Scientist: The target is a bacterial polyketide cyclase, with this sequence: MQMTKIINAPQERVWEILTDTRLWPLWGPSISAVDSPRRYLVTGLQGRVKTAVGLWLPFEITRFEAPDYWHWRVAGIPATGHRVTRRAAGGCELSFEFPLWAGPYALVCRRAAENIARLALEI

The starting design is a 63-residue minibinder: LLLLHLLAAAGAFSKEEQLEWYKIALYYEDDDITFEVDDDESDPEFAARFRALKAEVRRAKRQ

In silico complex, binder last:
């Protein structure tokens, strides 16, 4: 399952917002805080995210393919993939990939993509 | 929420309940936001139900 949003901002800007763990609480509605040994993502990075209700969950970056894709696991469960590609017509395309059985998360991904677009358009 | 993702992985939602969540999401589709099921989805019956739901919502939004 994929949720895709067209964003009128440079691909590089959206990629930076996706991969800077300090920015995750600003666009991830499920994330209130991050505890990570590194600011920027790399393959195999392990840390914790604090949920909106205050529960800490472990995460692992399972794929990191700069400059356009990464995937993670949360509490041992495959979560979302994140893809951002440049559009020939201008701007970029941001996609969240998630399992078809994760229907409620479709709304979280939509909100996250909207928040990322807002951040990318702020100078 | 991440807790909703964990509940879904544990089987807390039926396929019918999952489709109700997707119906809400599909009402948010526009020129810039789309939801698509993969062509090689492992559950082709559920994928077909999602595509039928997407067509239904698109017809309703044209009203």

Where does it sit?

Colleague: Its first two helices cover a largely nonpolar patch that includes target Trp101, Pro104, Tyr105 and Leu107. Its strand pairs with the target's first strand through backbone hydrogen bonds to Gln2, Thr4 and Ile6. These structures, and every effect we discuss, are model predictions untested by experiment. Each mutant is built on the best binder so far, the template, and compared with it.

Scientist: In helix 2, binder Trp21 rests on target Gly103, Pro104 and Leu107, while the binder's loop residue Glu41 touches target Leu100. What would you expect from W21E with E41V?

Colleague: Expect roughly unchanged binding, so the template stays. Glu21 keeps target Gly103 and Pro104, and Val41 makes no lasting contact. Binder Ala25 takes over against target Leu107, which may offset losing the ring.

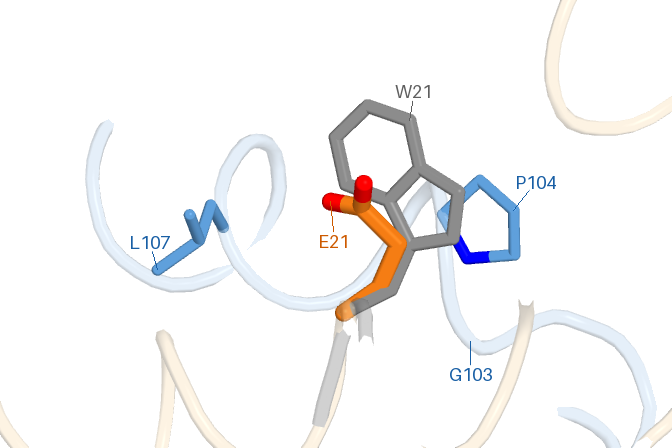
W21E beside target Gly103, Pro104 and Leu107, with the old side chain gray, the new one orange and target residues blue. Each close-up shows one of several predicted models, with close polar atoms joined by dashes; some don't hold up in repeat predictions, and the text doesn't count them.

Scientist: Binder Leu2 touches target Ser30, Thr51, Leu57 and Tyr105. Binder Tyr22 nestles among target Met1, Phe98, Leu100, Gly103 and Ala106, hydrogen-bonding to Leu100's backbone, and binder Asp38 bonds to target Met1 and Gln2. What do you anticipate from L2M, Y22G and D38P?

Colleague: A predicted decline. Met2 only grazes the target, Gly22 loses the tyrosine's contacts, and Pro38 touches target Met1 without either hydrogen bond. Replacing a large ring with helix-weakening glycine is the likeliest cause, though it isn't isolated.

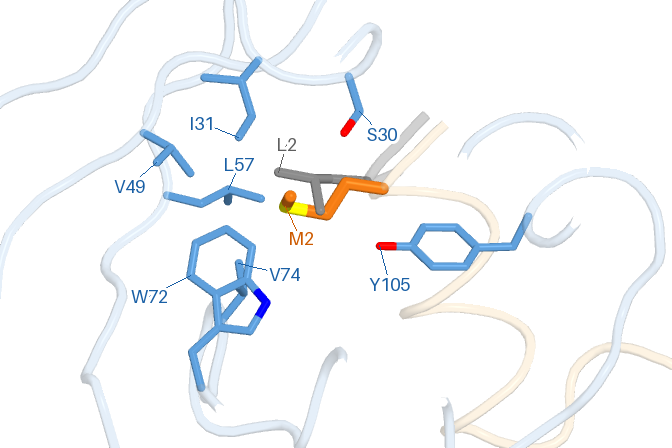
L2M among target Ser30, Leu57, Val74 and Tyr105.

Scientist: At the binder's tip, Leu1 lies against target Ser30. Would L1Y tighten or loosen the grip?

Colleague: Neither, the predictions suggest. Tyr1 meets target Val108 instead, apparently an even trade.

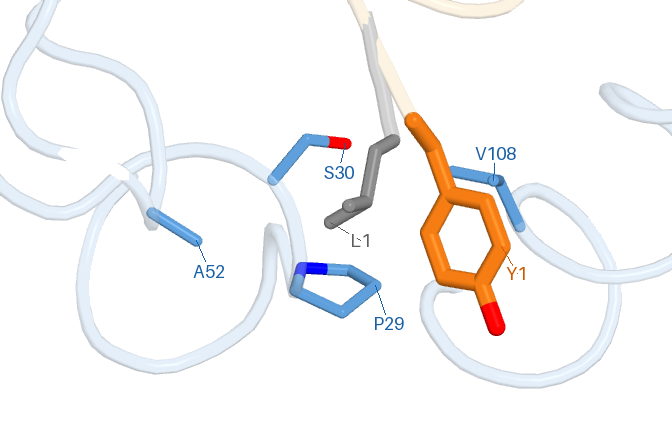
L1Y near target Pro29, Ser30, Ala52 and Val108.

Scientist: Binder His5, in helix 1, hydrogen-bonds to target Pro78's backbone and touches target Ala79, Pro99, Trp101 and Tyr105. Binder Gln18, in helix 2, bonds to the backbone of target Trp101 and Gly103. What would you expect from H5F with Q18N?

Colleague: Expect stronger binding, probably, and this becomes the template. Phe5 gives up the hydrogen bond but keeps the other neighbors and adds target Ala102, as does binder Ala8. The shorter Asn18 retains both bonds and also nestles against target Gly103. A nonpolar ring plausibly suits that pocket better, but either mutation could be responsible.

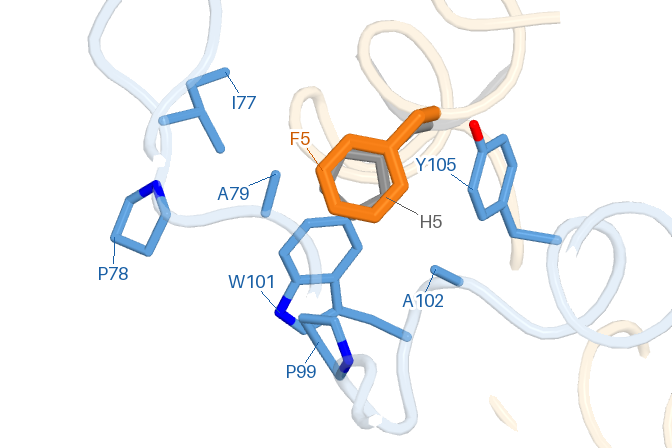
H5F among target Pro78, Ala79, Pro99, Trp101, Ala102 and Tyr105.

Scientist: Binder Leu4 touches target Pro104, and binder Glu41 touches target Leu100. If you tried L4S with E41F, what would you anticipate?

Colleague: Essentially no predicted change. Ser4 just brushes target Tyr105, Phe41 finds no stable partner, and salt bridges to target Lys5 and Arg110 disappear elsewhere. These contacts seem to contribute little.

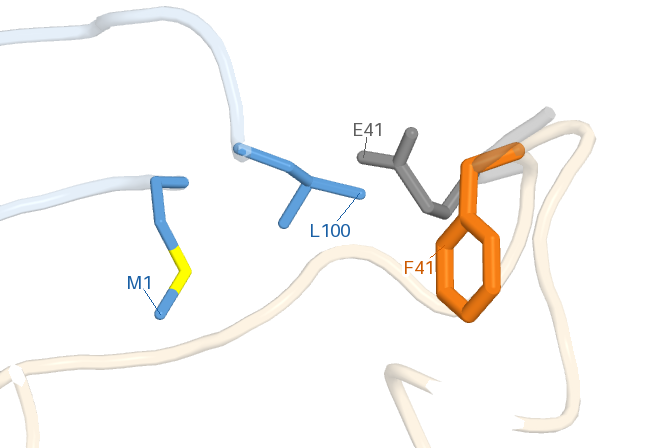
E41F near target Met1 and Leu100.

Scientist: Binder Phe46 reaches target Leu100 from helix 3. Would F46M tighten or loosen things?

Colleague: Likely neither, as modelled. Met46 still covers Leu100, so a flexible nonpolar side chain seems an adequate substitute for the ring.

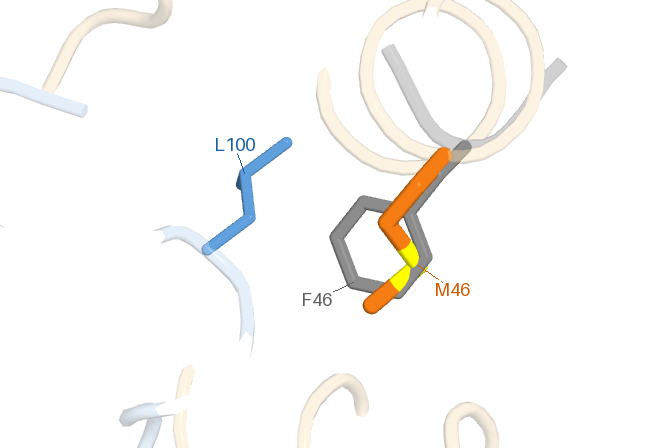
F46M beside target Leu100.

Scientist: Binder Lys23 and Ala60, in helices 2 and 3, have no regular target contact, while binder Glu36 pairs backbones with target Gln2. What would you expect from K23R, E36T and A60R?

Colleague: Expect tighter binding, and all three enter the template. Neither arginine engages the target, Thr36 keeps the pairing, and binder Val37 gains contact with target Met1. Threonine's branched side chain favors strands and may steady this one, though its share of the gain is unknown.

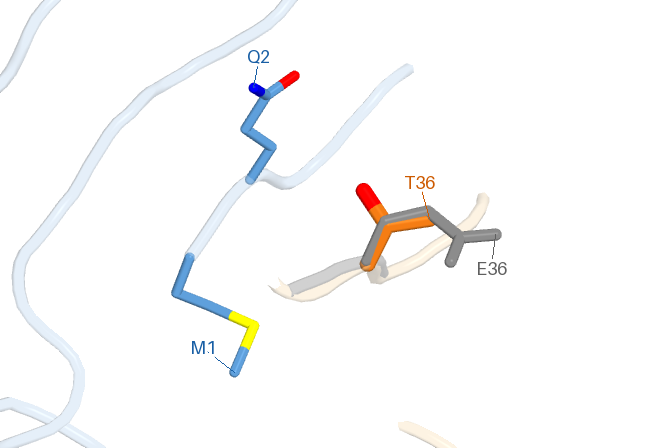
E36T alongside target Met1 and Gln2.

Scientist: Just beyond that strand, binder Asp38 hydrogen-bonds to target Gln2. What do you anticipate from D38G?

Colleague: Essentially no change in computed binding. Gly38 lets go of the target, suggesting that this loop hydrogen bond is dispensable, perhaps because water can replace it.

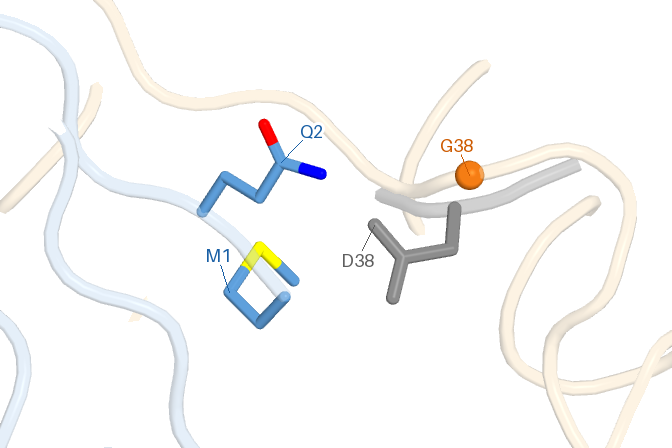
D38G near target Met1 and Gln2.

Scientist: Binder Phe5 fills the pocket by target Trp101 and Tyr105, while binder Asn18 and Thr36 bond to the target's backbone. Would reverting them with F5H, N18Q and T36E tighten or loosen the grip?

Colleague: Loosen it greatly, by prediction. His5 regains its bond to target Pro78, and Gln18 and Glu36 keep their hydrogen bonds, but packing against target Ala102, Gly103 and Met1 is reduced. Close fit appears to outweigh added hydrogen bonds here, and the two retained arginines cannot sustain the gains alone.

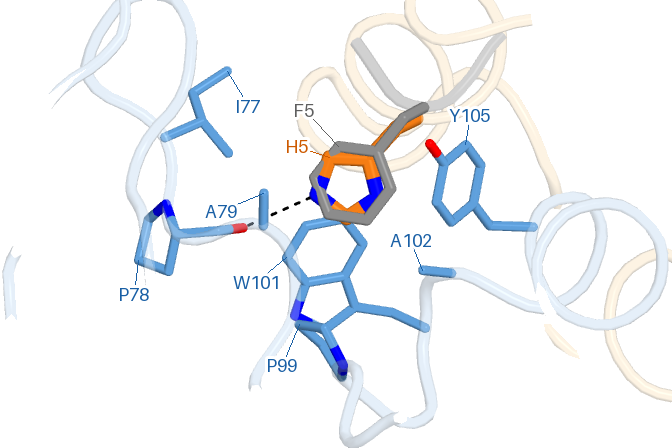
F5H among target Pro78, Trp101, Ala102 and Tyr105.

Scientist: Binder Ala9, in helix 1, sits against target Ile77 and Trp101. Binder Asp32 forms a salt bridge with target Lys5 and pairs backbones with target Ile6, and binder Asp38 bonds to target Gln2. What would you expect from A9V, D32L and D38S?

Colleague: Expect much weaker binding. No reliable bound arrangement emerges, so the new contacts are unknown. Valine may crowd a space sized for alanine, and leucine cannot form the salt bridge. D38S is less suspect, since glycine is tolerated there.

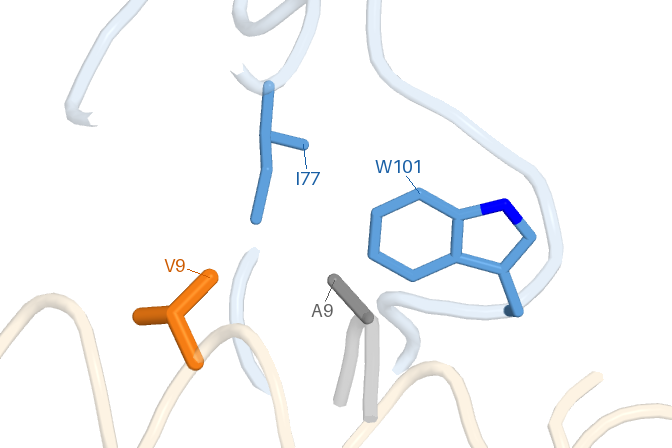
A9V laid onto the template's pose, beside target Ile77 and Trp101.

Scientist: Binder Glu29 grazes target Arg110 from a loop, binder Asp32 holds target Lys5 and Ile6, and binder Ile33 starts the strand against target Lys5, Arg110 and Glu114. What do you anticipate from E29Y, D32L and I33D?

Colleague: A steep predicted decline. Tyr29 leans on Arg110, but Leu32 and Asp33 both disengage, and the backbone bond to Ile6 goes. Aspartate is a poor strand former, so this end may fray. Both mutants containing D32L fare badly, though neither isolates it.

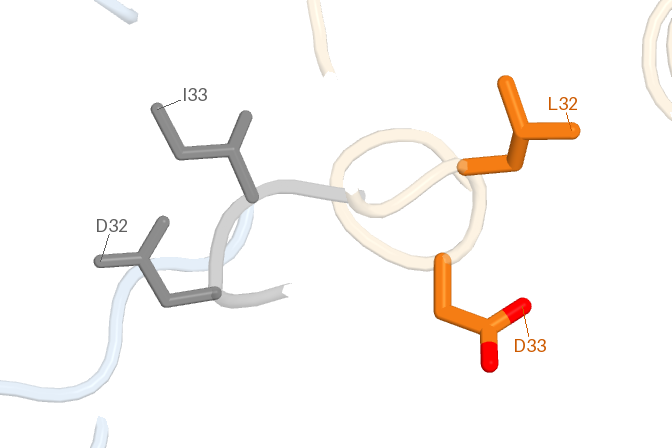
I33D and D32L, with the old binder laid onto the new pose and no target residue close enough to draw.

Scientist: Binder Phe5 contacts target Ala79, Pro99, Trp101, Ala102 and Tyr105. Would F5M alone tighten or loosen the grip?

Colleague: Loosen it, according to the predictions. Met5 keeps only Tyr105. Being nonpolar is apparently insufficient: a broad, rigid ring seems needed to span this pocket, and even histidine reaches more of it.

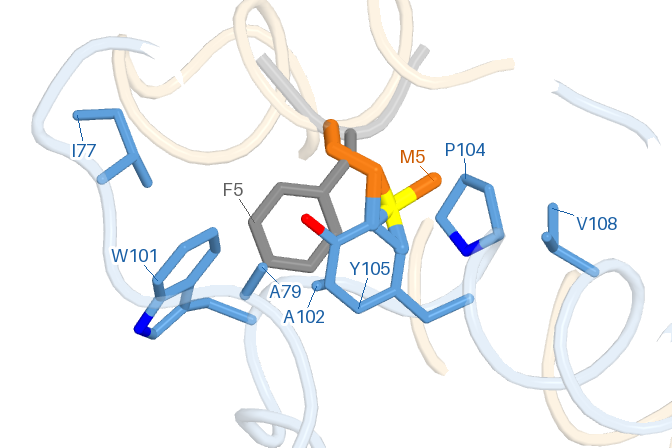
F5M among target Ala79, Trp101, Ala102 and Tyr105.

Scientist: In helix 1, binder Leu3 touches target Val53 and Leu55. What would you expect from L3I?

Colleague: Expect about the same binding. Ile3 keeps Val53 and loses Leu55, so exact shape probably matters less here.

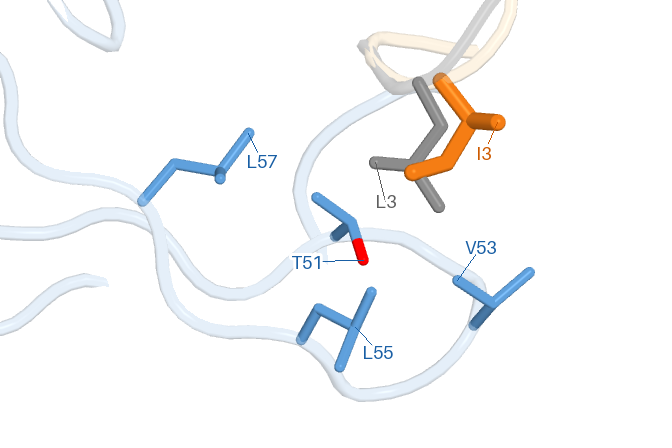
L3I near target Thr51, Val53, Leu55 and Leu57.

Scientist: Binder Thr36 pairs with target Gln2, and binder Phe46 covers target Leu100. What do you anticipate from T36M with F46M?

Colleague: Essentially no predicted change. Met46 only skims Leu100, and Met36 preserves the pairing, which uses backbone atoms. Threonine's branching therefore doesn't look essential.

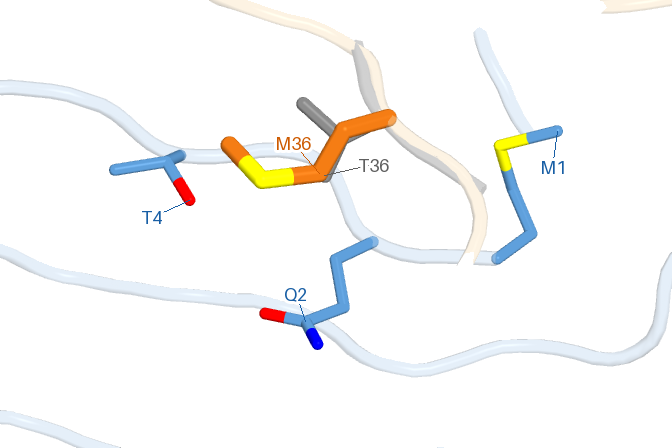
T36M alongside target Met1, Gln2 and Thr4.

Scientist: Binder Tyr27, in helix 2, has no persistent target contact. Would Y27E tighten or loosen the grip?

Colleague: Tighten it, as modelled, and this becomes the template. Glu27 doesn't engage the target either. Its neighbor Tyr28 now lies against target Leu107 and Arg110, while a backbone hydrogen bond to Arg110 and salt bridges to target Lys5 and Arg110 vanish. The helix end may settle differently, but the contacts don't clearly explain the gain.

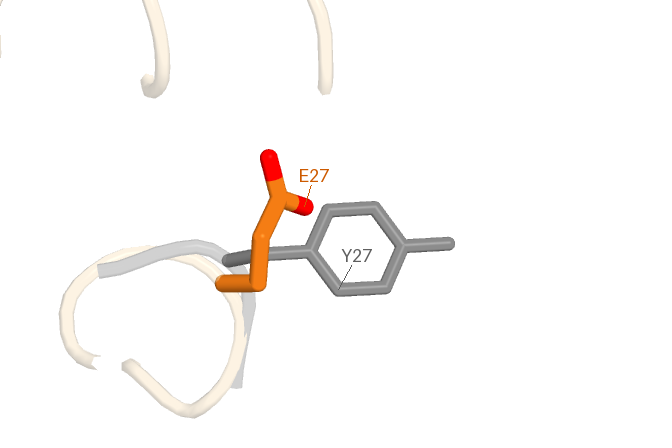
Y27E, with no target residue close enough to draw.

Scientist: On the same helix, binder Ala25 lightly brushes target Ala106 and Leu107. What would you expect from A25E?

Colleague: Expect roughly unchanged binding. Glu25 presses against both and forms a salt bridge with target Arg110, but binder Trp21, Ile24 and Tyr28 all lose target Leu107. Gains and losses may cancel.

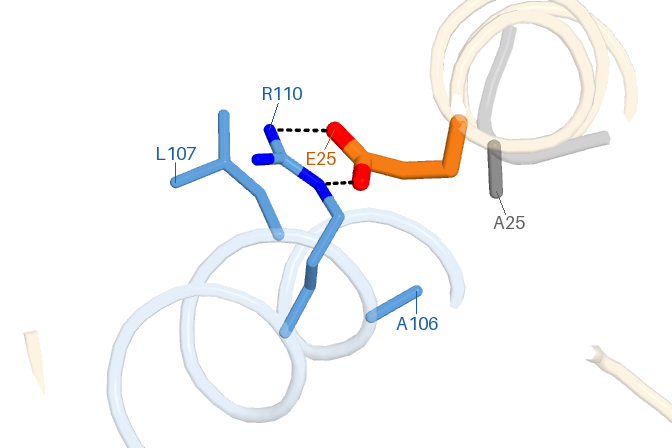
A25E beside target Ala106, Leu107 and Arg110.

Scientist: From the strand, binder Phe35 touches target Met3 and Ala106. If you tried F35Y, what would you anticipate?

Colleague: A decline in predicted binding. Tyr35 keeps both contacts and hydrogen-bonds to Ala106's backbone, while binder Tyr28 loses its packing against target Leu107 and Arg110. Accommodating the hydroxyl and stripping away its water may cost more than the bond repays.

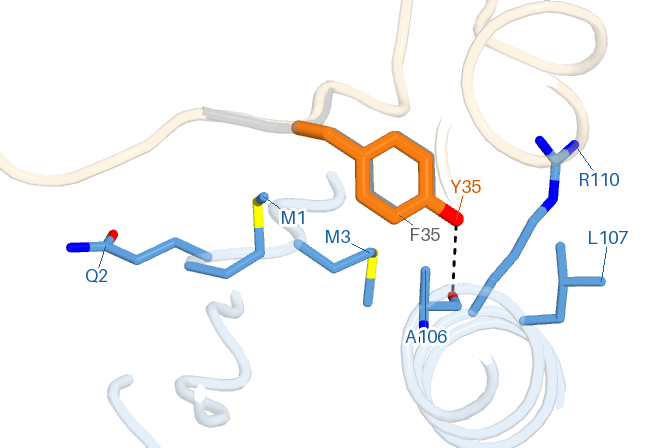
F35Y among target Met3, Ala106, Leu107 and Arg110.

Scientist: Which design comes out best overall?

Colleague: The template carrying H5F, Q18N, K23R, Y27E, E36T and A60R. It is predicted to bind far better than the start, with a confidently modelled interface. Its sequence is: LLLLFLLAAAGAFSKEENLEWYRIALEYEDDDITFTVDDDESDPEFAARFRALKAEVRRRKRQ

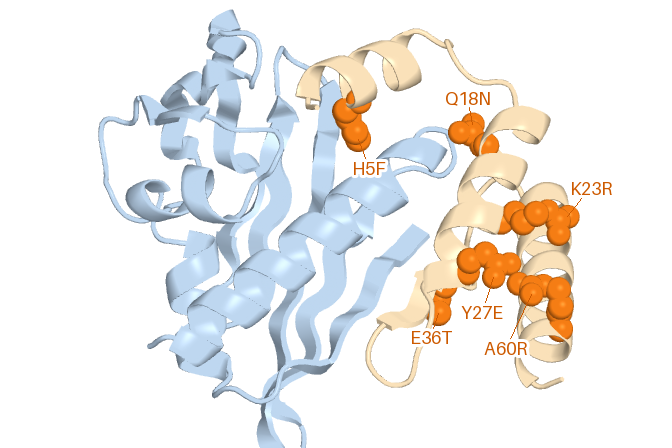
The final complex, with the target pale blue, the binder pale orange and side chains that differ from the start as orange spheres.

Scientist: So what does this target want from a binder?

Colleague: The predictions favor close nonpolar packing beside an intact strand pairing. On the binder's helices, that means phenylalanine at 5 for the pocket by target Trp101 and Tyr105. Less certainly, because they change only alongside other residues, it means a small side chain at 9, asparagine at 18 to bond to the target's backbone, and tyrosine at 22. Glutamate at 27 helps, apparently indirectly.

Along the strand, they favor backbone bonds from binder positions 32, 34 and 36, phenylalanine at 35, and probably aspartate at 32 and isoleucine at 33. Binder positions 1, 3, 4, 21, 25, 38, 41 and 46 show room for variation. Avoid losing the rings at 5 and 22, disturbing the strand's start, or adding a hydroxyl at 35. An extra hydrogen bond or salt bridge brings no predicted benefit in these mutants when packing is lost in exchange.